# Nanobody against probable GTP-binding protein EngB

The target is the probable GTP-binding protein EngB, from Bacteria.

Target sequence: MRITRVEYVISAASPRQFPREGLPEIAFVGRSNVGKSSLLNSLAQRKNLAKVSQTPGKTRLINFFRINNHCFFVDLPGYGFARVPKSVKEHWSKLLDHYLRNRKELVGVVQLVDLRHPPSAEDCQMFAWLQNYGIPVFVVGTKADKLPRGRRREQEKQVAEVLGLPPGVPLVSHSAKTGEGREELLRLLEKWVLQASS

Starting nanobody, the first working design: QVQLQESGGGLVQPGGSLRLSCAASGRTVSESIVSWFRQAPGKEREFVAVALFLLDIVFYADSVQGRFTVSRDDAKNTVYLQMNSLKPEDTAVYYCAISRYGVGISQYPYWGQGTQVTVSS

In silico complex, binder last:
Amino acid sequence: MRITRVEYVISAASPRQFPREGLPEIAFVGRSNVGKSSLLNSLAQRKNLAKVSQTPGKTRLINFFRINNHCFFVDLPGYGFARVPKSVKEHWSKLLDHYLRNRKELVGVVQLVDLRHPPSAEDCQMFAWLQNYGIPVFVVGTKADKLPRGRRREQEKQVAEVLGLPPGVPLVSHSAKTGEGREELLRLLEKWVLQASS
Amino acid sequence: QVQLQESGGGLVQPGGSLRLSCAASGRTVSESIVSWFRQAPGKEREFVAVALFLLDIVFYADSVQGRFTVSRDDAKNTVYLQMNSLKPEDTAVYYCAISRYGVGISQYPYWGQGTQVTVSS
């Protein structure tokens, strides 16, 4: 996939606000601060693309970015909120569940985990959520440049084991700093978009 | 060290209600994946519900959606299955299971002993 055009479209607080363009959607999800904004900027080769998602009032919204007029990158609100009111957590889970359950345009989800650490319990439950719906998923280990090269394979194995990755679910190591994994990710994402067009 | 004990089964008329309990020790239910399964005589164990408690989401089998509800009591480290509008086809042994990750029947390392639910016609 060669990305030449990226447009912010909307930050949605409810399903009524979801775009009705009928384009395939690739969603991105991860714990807060996992590096989702940096990944989106890296894929698009744009500075501050995901700065919209970091704007006060928009961190808990679903952000839609149109890519080459062919698909959307969908920035889902992050999980891992240890000190939030129950009502905030319930709102998050309802919005996310509605999107994942009902959004026909959704062709796959990229789940981000911090490659430096074993996946959290929330990472594992998020992966289980996606598997329960049978949504195509692959996993990105973020911040790969923060690990010595000799430790990469060991950490990748640990992430795969802790998440319980089935055979055939990709795990890609990525660094927004070095560009590691960017081309592989774009190739995998293009596959999903092309399969949705057939 | 992880132990689960189901209770609350019994005989009930069609249209009635029961609440099953799954008391856990050795693992905190509020941080876990907790599932309910059931097995009718001569049939394979089938999925009923799964709770992803850290993310505050519960999934139900189509056959029980809208009739069954999962909840928990953190002080008792106990998960509940509220079963309303019961039908004869709900007759089964009900099991709870707990996991840190994975929701497939083979991915649960710890199971309770089961509790019998009988819905008489």

Residues are numbered sequentially along each chain shown, not by an antibody scheme. The structures on this page are computed, and so is every effect on binding: these are predictions, not measurements.

## CDR2, residues 53 to 59

Trial 1 makes two edits in the binder's second loop, Asp56→Gly and Phe59→Trp. Asp56 lies against the target's Lys89, with the like charge of the target's Glu90 close by, and its backbone hydrogen-bonds to the target's Ser93. Phe59 rests on the target's Trp129, Asn132 and Tyr133. Once both edits are made, the binder is predicted to grip the target more loosely than the working design does. Gly56 only grazes the target's Lys89 and Ser93, and Trp59 sits on the target's Arg101 and Tyr133 instead of Trp129 and Asn132. The lost charge pairing with Lys89 and the bulk of Trp may both contribute, but the trial cannot separate them. The working design is unchanged.

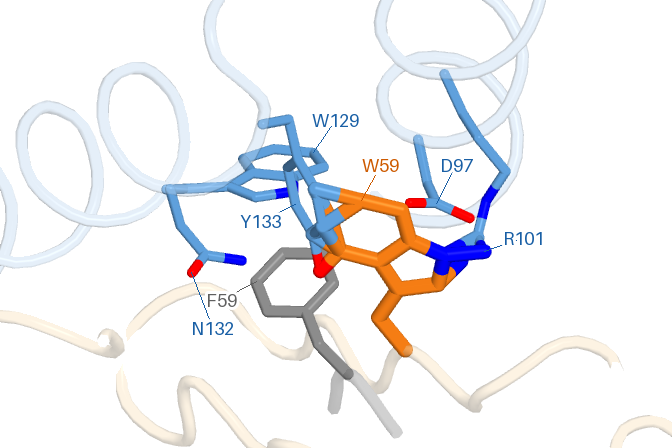
Close-up of Phe59→Trp, old side chain gray and new one orange, with the target's Arg101, Trp129, Asn132 and Tyr133 in blue. The close-ups each come from a single predicted structure, whose polar contacts are dashed; the discussion ignores those that don't recur across predictions.

Trial 2 edits three neighbors: Phe53→Tyr, Leu54→Val and Leu55→Ile. Phe53 bonds to the target's Gln125 through its backbone. Leu54 does the same, adds a backbone bond to the target's Lys89, and lies against the target's Ala121, Glu122 and Gln125. Leu55 is the most buried-looking contact of the three, touching the target's Tyr79, Trp92, Glu122, Gln125, Met126 and Trp129. The triple variant, set against the working design, is predicted to be a much weaker binder of the target. The model settles on no reliable placement, so there are no new contacts to read. The changed shapes of the two aliphatic side chains may matter, but that is a guess. The working design stays as it was.

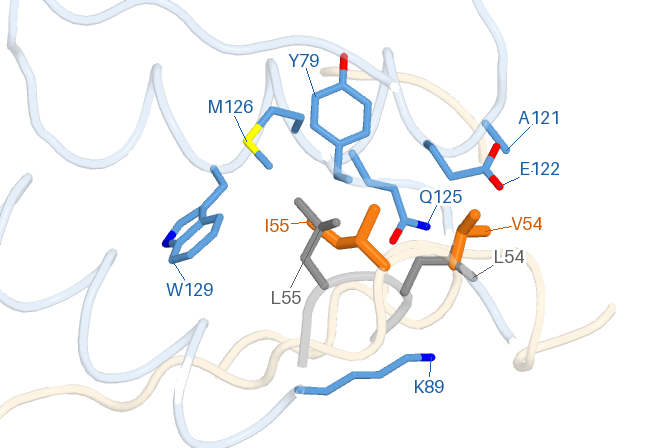
Close-up of Leu55→Ile and Leu54→Val, with the target's Lys89, Glu122, Gln125 and Trp129 among the residues drawn.

Trial 3 combines Ser32→Thr in CDR1 with Leu55→Ser and Ile57→Leu in CDR2. Ser32 offers a backbone hydrogen bond to the target's Gln125, Leu55 has the broad contact described above, and Ile57 touches the target's Asp97 and Trp129. The thing to know about this trio is that it is predicted to weaken the interaction with the target severely. Again the binder has no dependable modelled position. Ser55 is small and polar where Leu55 was large and greasy, which is a likely part of the problem, though the other two edits are not ruled out. None is kept.

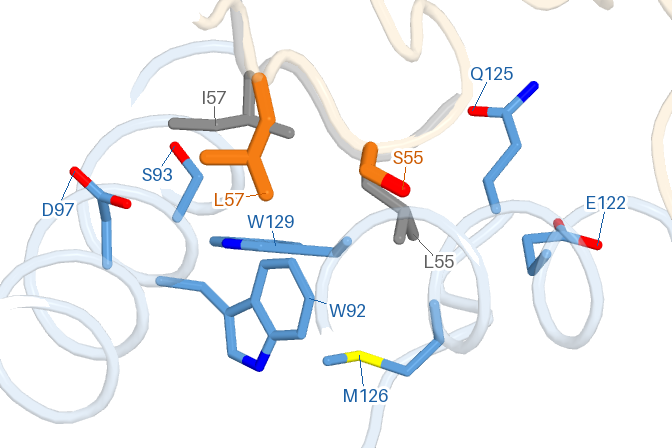
Close-up of Leu55→Ser and Ile57→Leu, the variant laid onto the earlier design's pose, with the target's Trp92, Asp97, Gln125 and Trp129 among the residues drawn.

## CDR2 together with Tyr101 of CDR3

Trial 4 makes Phe53→Tyr, Ile57→Phe and Tyr101→Phe. Phe53 has its backbone bond to the target's Gln125, Ile57 touches the target's Asp97 and Trp129, and Tyr101 lies on the target's Cys124. When the three are introduced into the working design, predicted binding to the target declines sharply. Tyr53 now only brushes the target's Gln125. Phe57 reaches the target's Ser93, Leu96, Met126 and Trp129 but leaves Asp97, while Phe101 stays on Cys124. Leu54 also loses its backbone bond to the target's Lys89. The larger ring at 57 may disturb its surroundings, yet the contacts do not fully explain so large a drop. The edits are dropped.

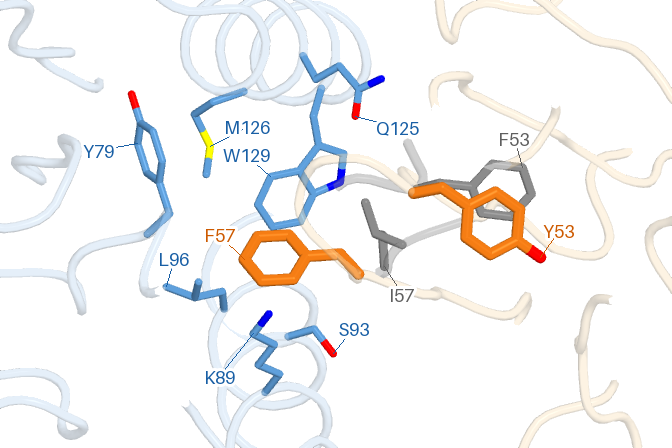
Close-up of Ile57→Phe and Phe53→Tyr, with the target's Ser93, Leu96, Gln125 and Trp129 among the residues drawn.

Trial 5 pairs Leu54→Tyr with Tyr101→Val. Leu54 lies among the target's Ala121, Glu122 and Gln125 and makes backbone bonds to Lys89 and Gln125; Tyr101 covers the target's Cys124. With this pair, binding is expected to come out much weaker than for the working design. No trustworthy pose emerges, so the contacts cannot say why. Tyr54 is bulkier than Leu and Val101 is smaller than Tyr, so a poor fit at either place is plausible. The working design stands.

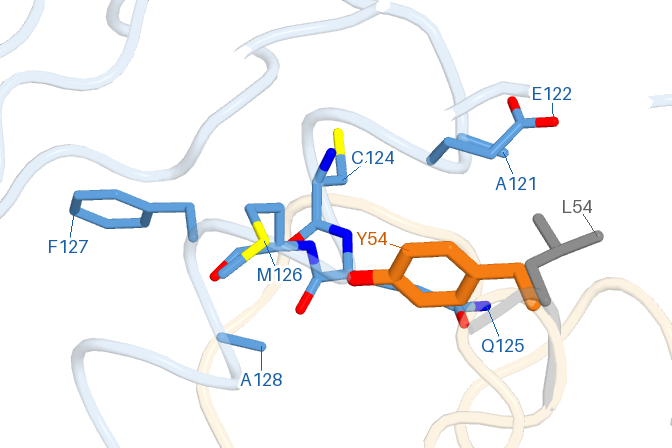
Close-up of Leu54→Tyr, the variant laid onto the earlier design's pose, with the target's Ala121, Glu122, Gln125 and Ala128 among the residues drawn.

## Ser32 of CDR1 and its partners

Trial 6 changes Ser32→Tyr and Tyr101→Trp. Ser32 gives the target's Gln125 a backbone hydrogen bond, and Tyr101 touches the target's Cys124. Once the pair is made, the binder is predicted to hold the target more loosely than the working design does. Tyr32 keeps the backbone bond, but Trp101 moves to the target's Leu163 and Gly164. Elsewhere, Leu52 loses the target's Ala128 and Phe59 loses Asn132. Two larger side chains may have shifted the binder slightly, at the expense of those contacts. Neither edit is carried forward.

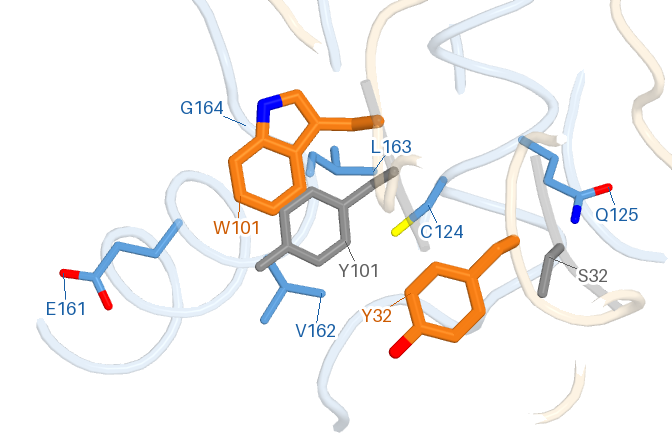
Close-up of Tyr101→Trp and Ser32→Tyr, with the target's Cys124, Gln125, Leu163 and Gly164 among the residues drawn.

Trial 7 joins Ser32→Phe to Leu55→Ile. The starting contacts are Ser32's backbone bond to the target's Gln125 and Leu55's wide contact, which includes the target's Trp92 and Trp129 and a backbone bond to Gln125. The double variant, set against the working design, is modelled as a far weaker binder of the target. Phe32 retains its backbone bond. Ile55 still touches the target's Tyr79, Glu122, Gln125 and Met126, but loses both tryptophans and its own backbone bond. Ile is as greasy as Leu but branches differently, so shape is the likelier issue at 55, with Phe32 a possible contributor. The working design does not change.

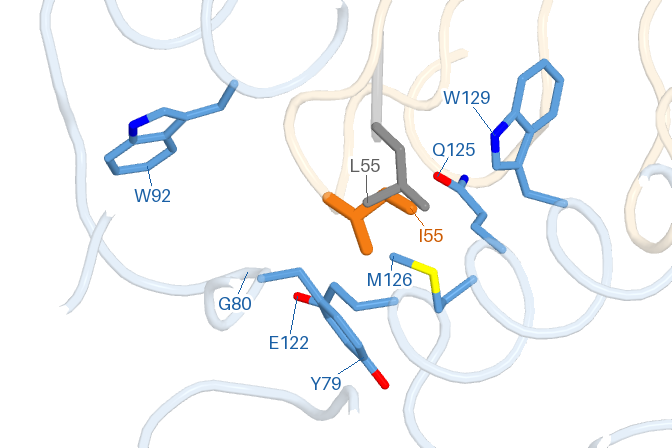
Close-up of Leu55→Ile, with the target's Tyr79, Trp92, Gln125, Met126 and Trp129 among the residues drawn.

## Positions 54, 56 and 57, facing the target's charged residues

Trial 8 makes Asp56→Gly and Ile57→Arg. Asp56 sits by the target's Lys89 and Glu90 and bonds to Ser93 through its backbone; Ile57 touches the target's Asp97 and Trp129. The thing to know about this pair is that it is predicted to strengthen the interaction with the target. Gly56 has only a faint contact with Ser93. Arg57 keeps Ile57's contacts and adds a hydrogen bond to the target's Ser93 and a salt bridge with Asp97. That pairing of opposite charges is the likely reason, and may outweigh what Asp56 gave up. Gly56 and Arg57 both enter the working design.

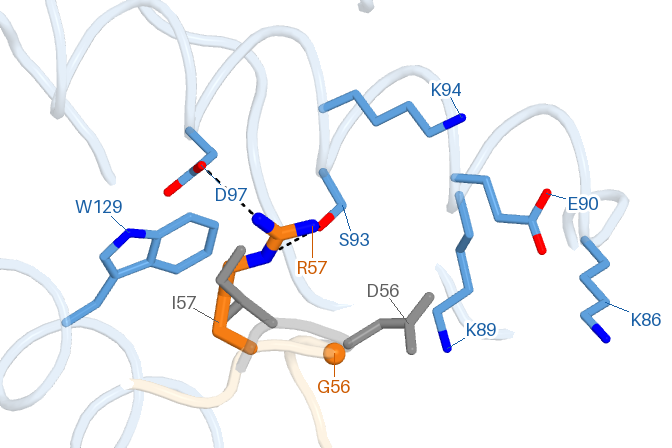
Close-up of Ile57→Arg and Asp56→Gly, with the target's Lys89, Glu90, Ser93, Asp97 and Trp129 among the residues drawn.

Trial 9 tests Leu54→Ser and Arg57→Asn. Leu54 touches the target's Ala121, Glu122 and Gln125, with a backbone bond to Gln125, and Arg57 has the contacts just described. When both are introduced into the working design, binding to the target is predicted to decline greatly. Ser54 keeps its backbone bond but otherwise touches only Glu122, and Asn57 touches only Trp129. Ser is less greasy than Leu, and uncharged Asn cannot form the salt bridge with Asp97; either loss could hurt. Leu54 and Arg57 remain.

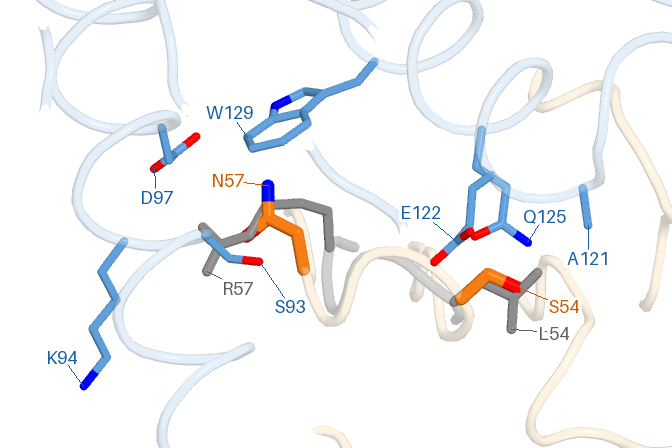
Close-up of Leu54→Ser and Arg57→Asn, with the target's Ser93, Asp97, Glu122, Gln125 and Trp129 among the residues drawn.

## CDR1 and the outer CDR3

Trial 10 makes Thr28→Ser and Ser30→Arg in CDR1 and Gly104→Lys in CDR3. None of the old residues has a lasting contact with the target. With these edits, binding is expected to come out stronger than for the working design. Ser28 and Lys104 still touch nothing consistently, and Arg30 comes near the target's Lys89, a like charge that should not help by itself. Tyr101 now lies on the target's Leu163 and Gly164. The contacts do not clearly explain the gain. Ser28, Arg30 and Lys104 are all carried forward.

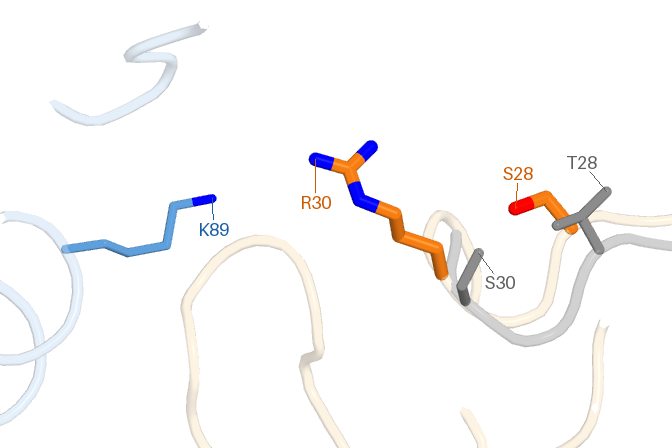
Close-up of Ser30→Arg and Thr28→Ser, with the target's Lys89 drawn.

Trial 11 makes Ser32→Asn, Gly56→Asp and Arg57→Met. Ser32 and Gly56 make backbone bonds to the target's Gln125 and Ser93 respectively, and Arg57 has its salt bridge with Asp97. Once all three are made, the binder is predicted to grip the target about as tightly as the working design does. Asn32 merely skims Gln125, Asp56 lies against the target's Lys89, and Met57 touches Ser93, Asp97 and Trp129 without a charge to offer. Asp56's attraction to Lys89 may offset the lost salt bridge. The edits are not adopted.

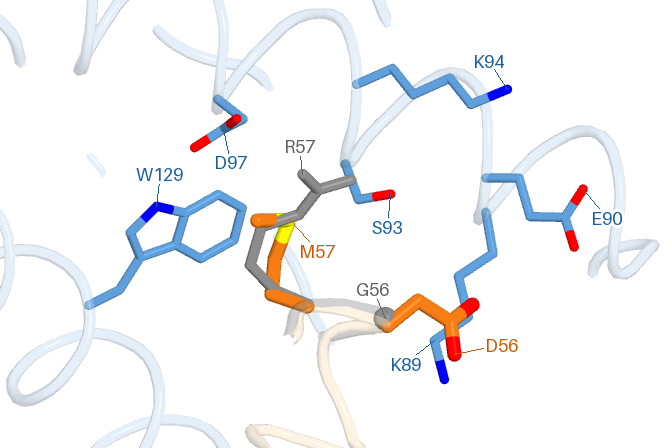
Close-up of Arg57→Met and Gly56→Asp, with the target's Lys89, Ser93, Asp97 and Trp129 among the residues drawn.

## Leu55 and the ends of the interface

Trial 12 makes Arg30→Asn, Leu55→Gln and Arg100→Trp. Arg30 is near the target's Lys89, Leu55 has its broad contact plus a backbone bond to Ser93, and Arg100 lightly meets the target's Cys124 and Val162. The triple variant, set against the working design, is predicted to be a much weaker binder of the target. Asn30 gains a backbone bond to Gln125, and Trp100 does little new. Gln55 loses Trp92, though its side chain hydrogen-bonds to the backbone of the target's Glu122. A polar side chain in a largely greasy site is the likeliest fault, but it is not isolated. All three are discarded.

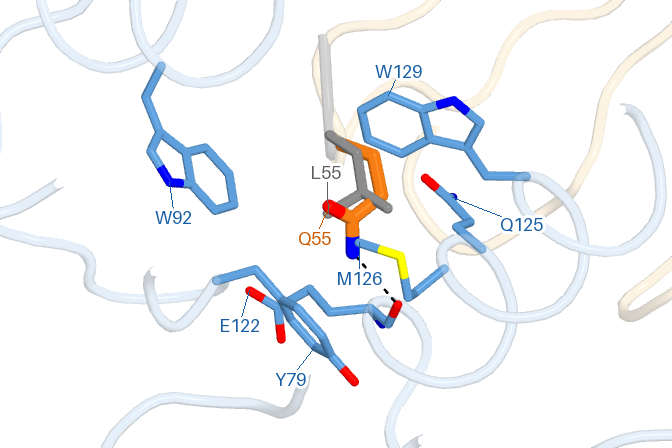
Close-up of Leu55→Gln, with the target's Tyr79, Trp92, Glu122, Met126 and Trp129 among the residues drawn.

Trial 13 makes Leu55→Phe, Lys104→Ser and Ser106→Asn. Leu55 is as before; Lys104 and Ser106 have no lasting target contact. The thing to know about this trio is that it is predicted to leave the interaction with the target essentially alone. Phe55 touches all the target residues Leu55 did and keeps the backbone bond to Ser93, while Ser104 and Asn106 still make no contact. Phe is also large and greasy, which may be why it is tolerated. The working design keeps Leu55, Lys104 and Ser106.

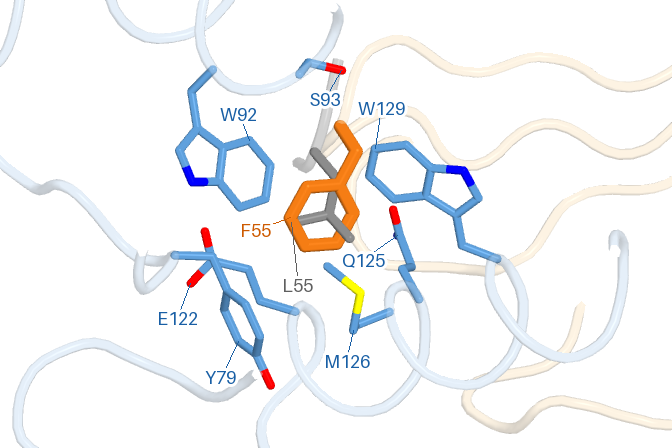
Close-up of Leu55→Phe, with the target's Tyr79, Trp92, Ser93, Met126 and Trp129 among the residues drawn.

Trial 14 makes Leu55→Phe again, with Arg57→Phe and Pro109→Ala. Leu55 and Arg57 have the contacts already given, and Pro109 has none that lasts. When the three are introduced into the working design, predicted binding to the target declines. Phe55 again preserves Leu55's contacts, but Phe57 touches only Asp97, without the salt bridge, the bond to Ser93 or the contact with Trp129. An uncharged ring cannot answer Asp97's charge, so position 57 is the likelier culprit, though Ala109 is not excluded. Nothing is kept.

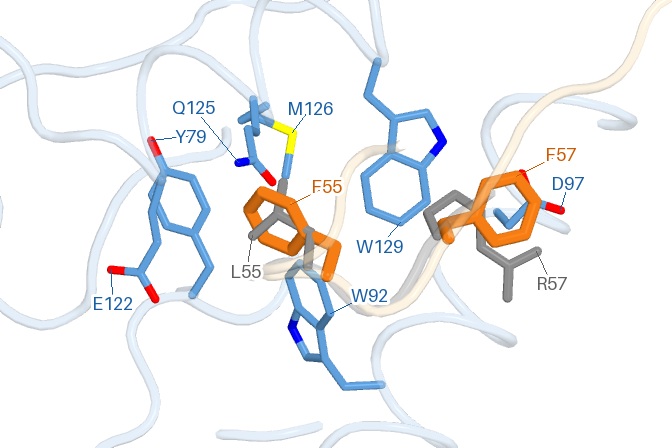
Close-up of Leu55→Phe and Arg57→Phe, with the target's Trp92, Asp97, Gln125 and Trp129 among the residues drawn.

## CDR2 again, then positions 32 and 106

Trial 15 makes Phe53→Gln, Gly56→Asn and Arg57→Lys. Phe53 and Gly56 make backbone bonds to the target's Gln125 and Ser93, and Arg57 pairs with Asp97 and bonds to Ser93. With these edits, binding is predicted to come out weaker than for the working design. Gln53 and Asn56 keep their backbone bonds. Lys57 keeps the salt bridge and the contact with Trp129 but not the hydrogen bond to Ser93. That loss may contribute, but the contacts explain the result only in part. The working design is retained.

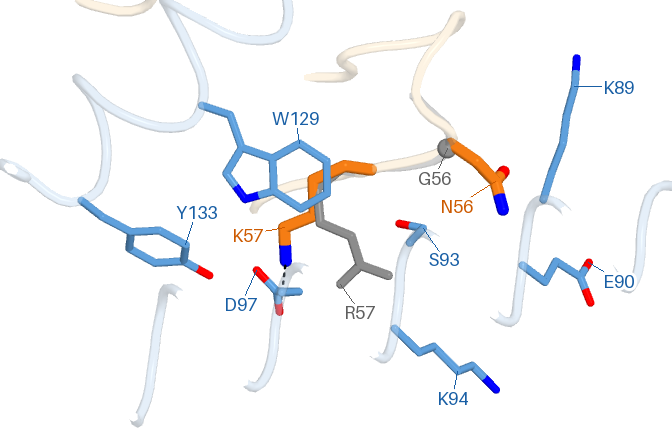
Close-up of Arg57→Lys and Gly56→Asn, with the target's Lys89, Ser93, Asp97 and Trp129 among the residues drawn.

Trial 16 makes Ser32→Asn, Gly56→Asp and Ser106→Glu. Ser32 and Gly56 have their backbone bonds to the target's Gln125 and Ser93, and Ser106 touches nothing lasting. Once these are made, the binder is predicted to grip the target more tightly than the working design does. Asn32 gives up its backbone bond for a glancing contact, and Glu106 makes none. Asp56 keeps the bond to Ser93 and lies against Lys89, whose opposite charge may help despite nearby Glu90. Asn32, Asp56 and Glu106 join the working design.

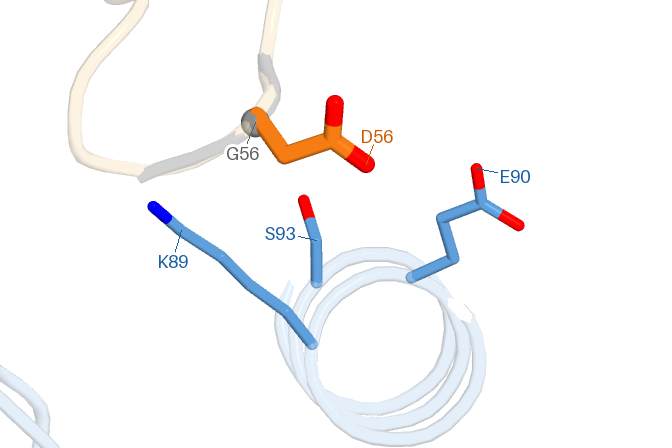
Close-up of Gly56→Asp, with the target's Lys89, Glu90 and Ser93 drawn.

## The final design

The last working design is the best overall, and is predicted to bind far better than the start. It differs by Ser28, Arg30, Asn32, Arg57, Lys104 and Glu106; Asp56 is back to its starting identity.

Final sequence: QVQLQESGGGLVQPGGSLRLSCAASGRSVRENIVSWFRQAPGKEREFVAVALFLLDRVFYADSVQGRFTVSRDDAKNTVYLQMNSLKPEDTAVYYCAISRYGVKIEQYPYWGQGTQVTVSS

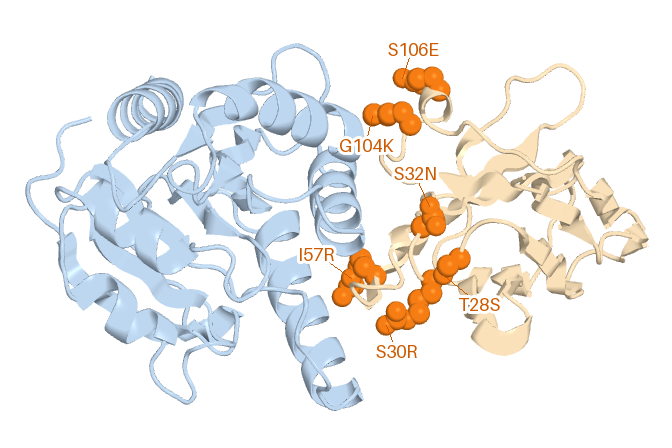
The whole final complex, target pale blue and binder pale orange, with the side chains that differ from the start as orange spheres.

## What this target wants from a binder

The predictions favor a CDR2-centered interface. Position 55 wants a large, greasy side chain among the target's Tyr79, Trp92, Met126 and Trp129. Leu serves, and Phe looks tolerable; Ser, Gln and Ile appear only in variants predicted to be much weaker. Position 54 is best left as Leu, since Val, Tyr and Ser all sit in strongly weakened combinations.

Position 57 favors Arg, which can pair with the target's Asp97 and bond to Ser93. Asn, Phe and Lys come with losses, while Met breaks even alongside Asp56. Position 56 suits Asp, facing Lys89, but Gly is workable beside Arg57. Phe59 is worth keeping on the target's Trp129 and Asn132, with the caution that Trp was tried only once, in company. Phe53 and Tyr101 are also safest unchanged, because every variant tried there fell in a weaker combination.

What to avoid is polar or undersized side chains at 54 and 55, and giving up the positive charge at 57 without compensation. The gains that came with the edits at 28, 30, 32, 104 and 106 are less well understood: these residues have little favorable contact with the target, and no trial tests any of them alone.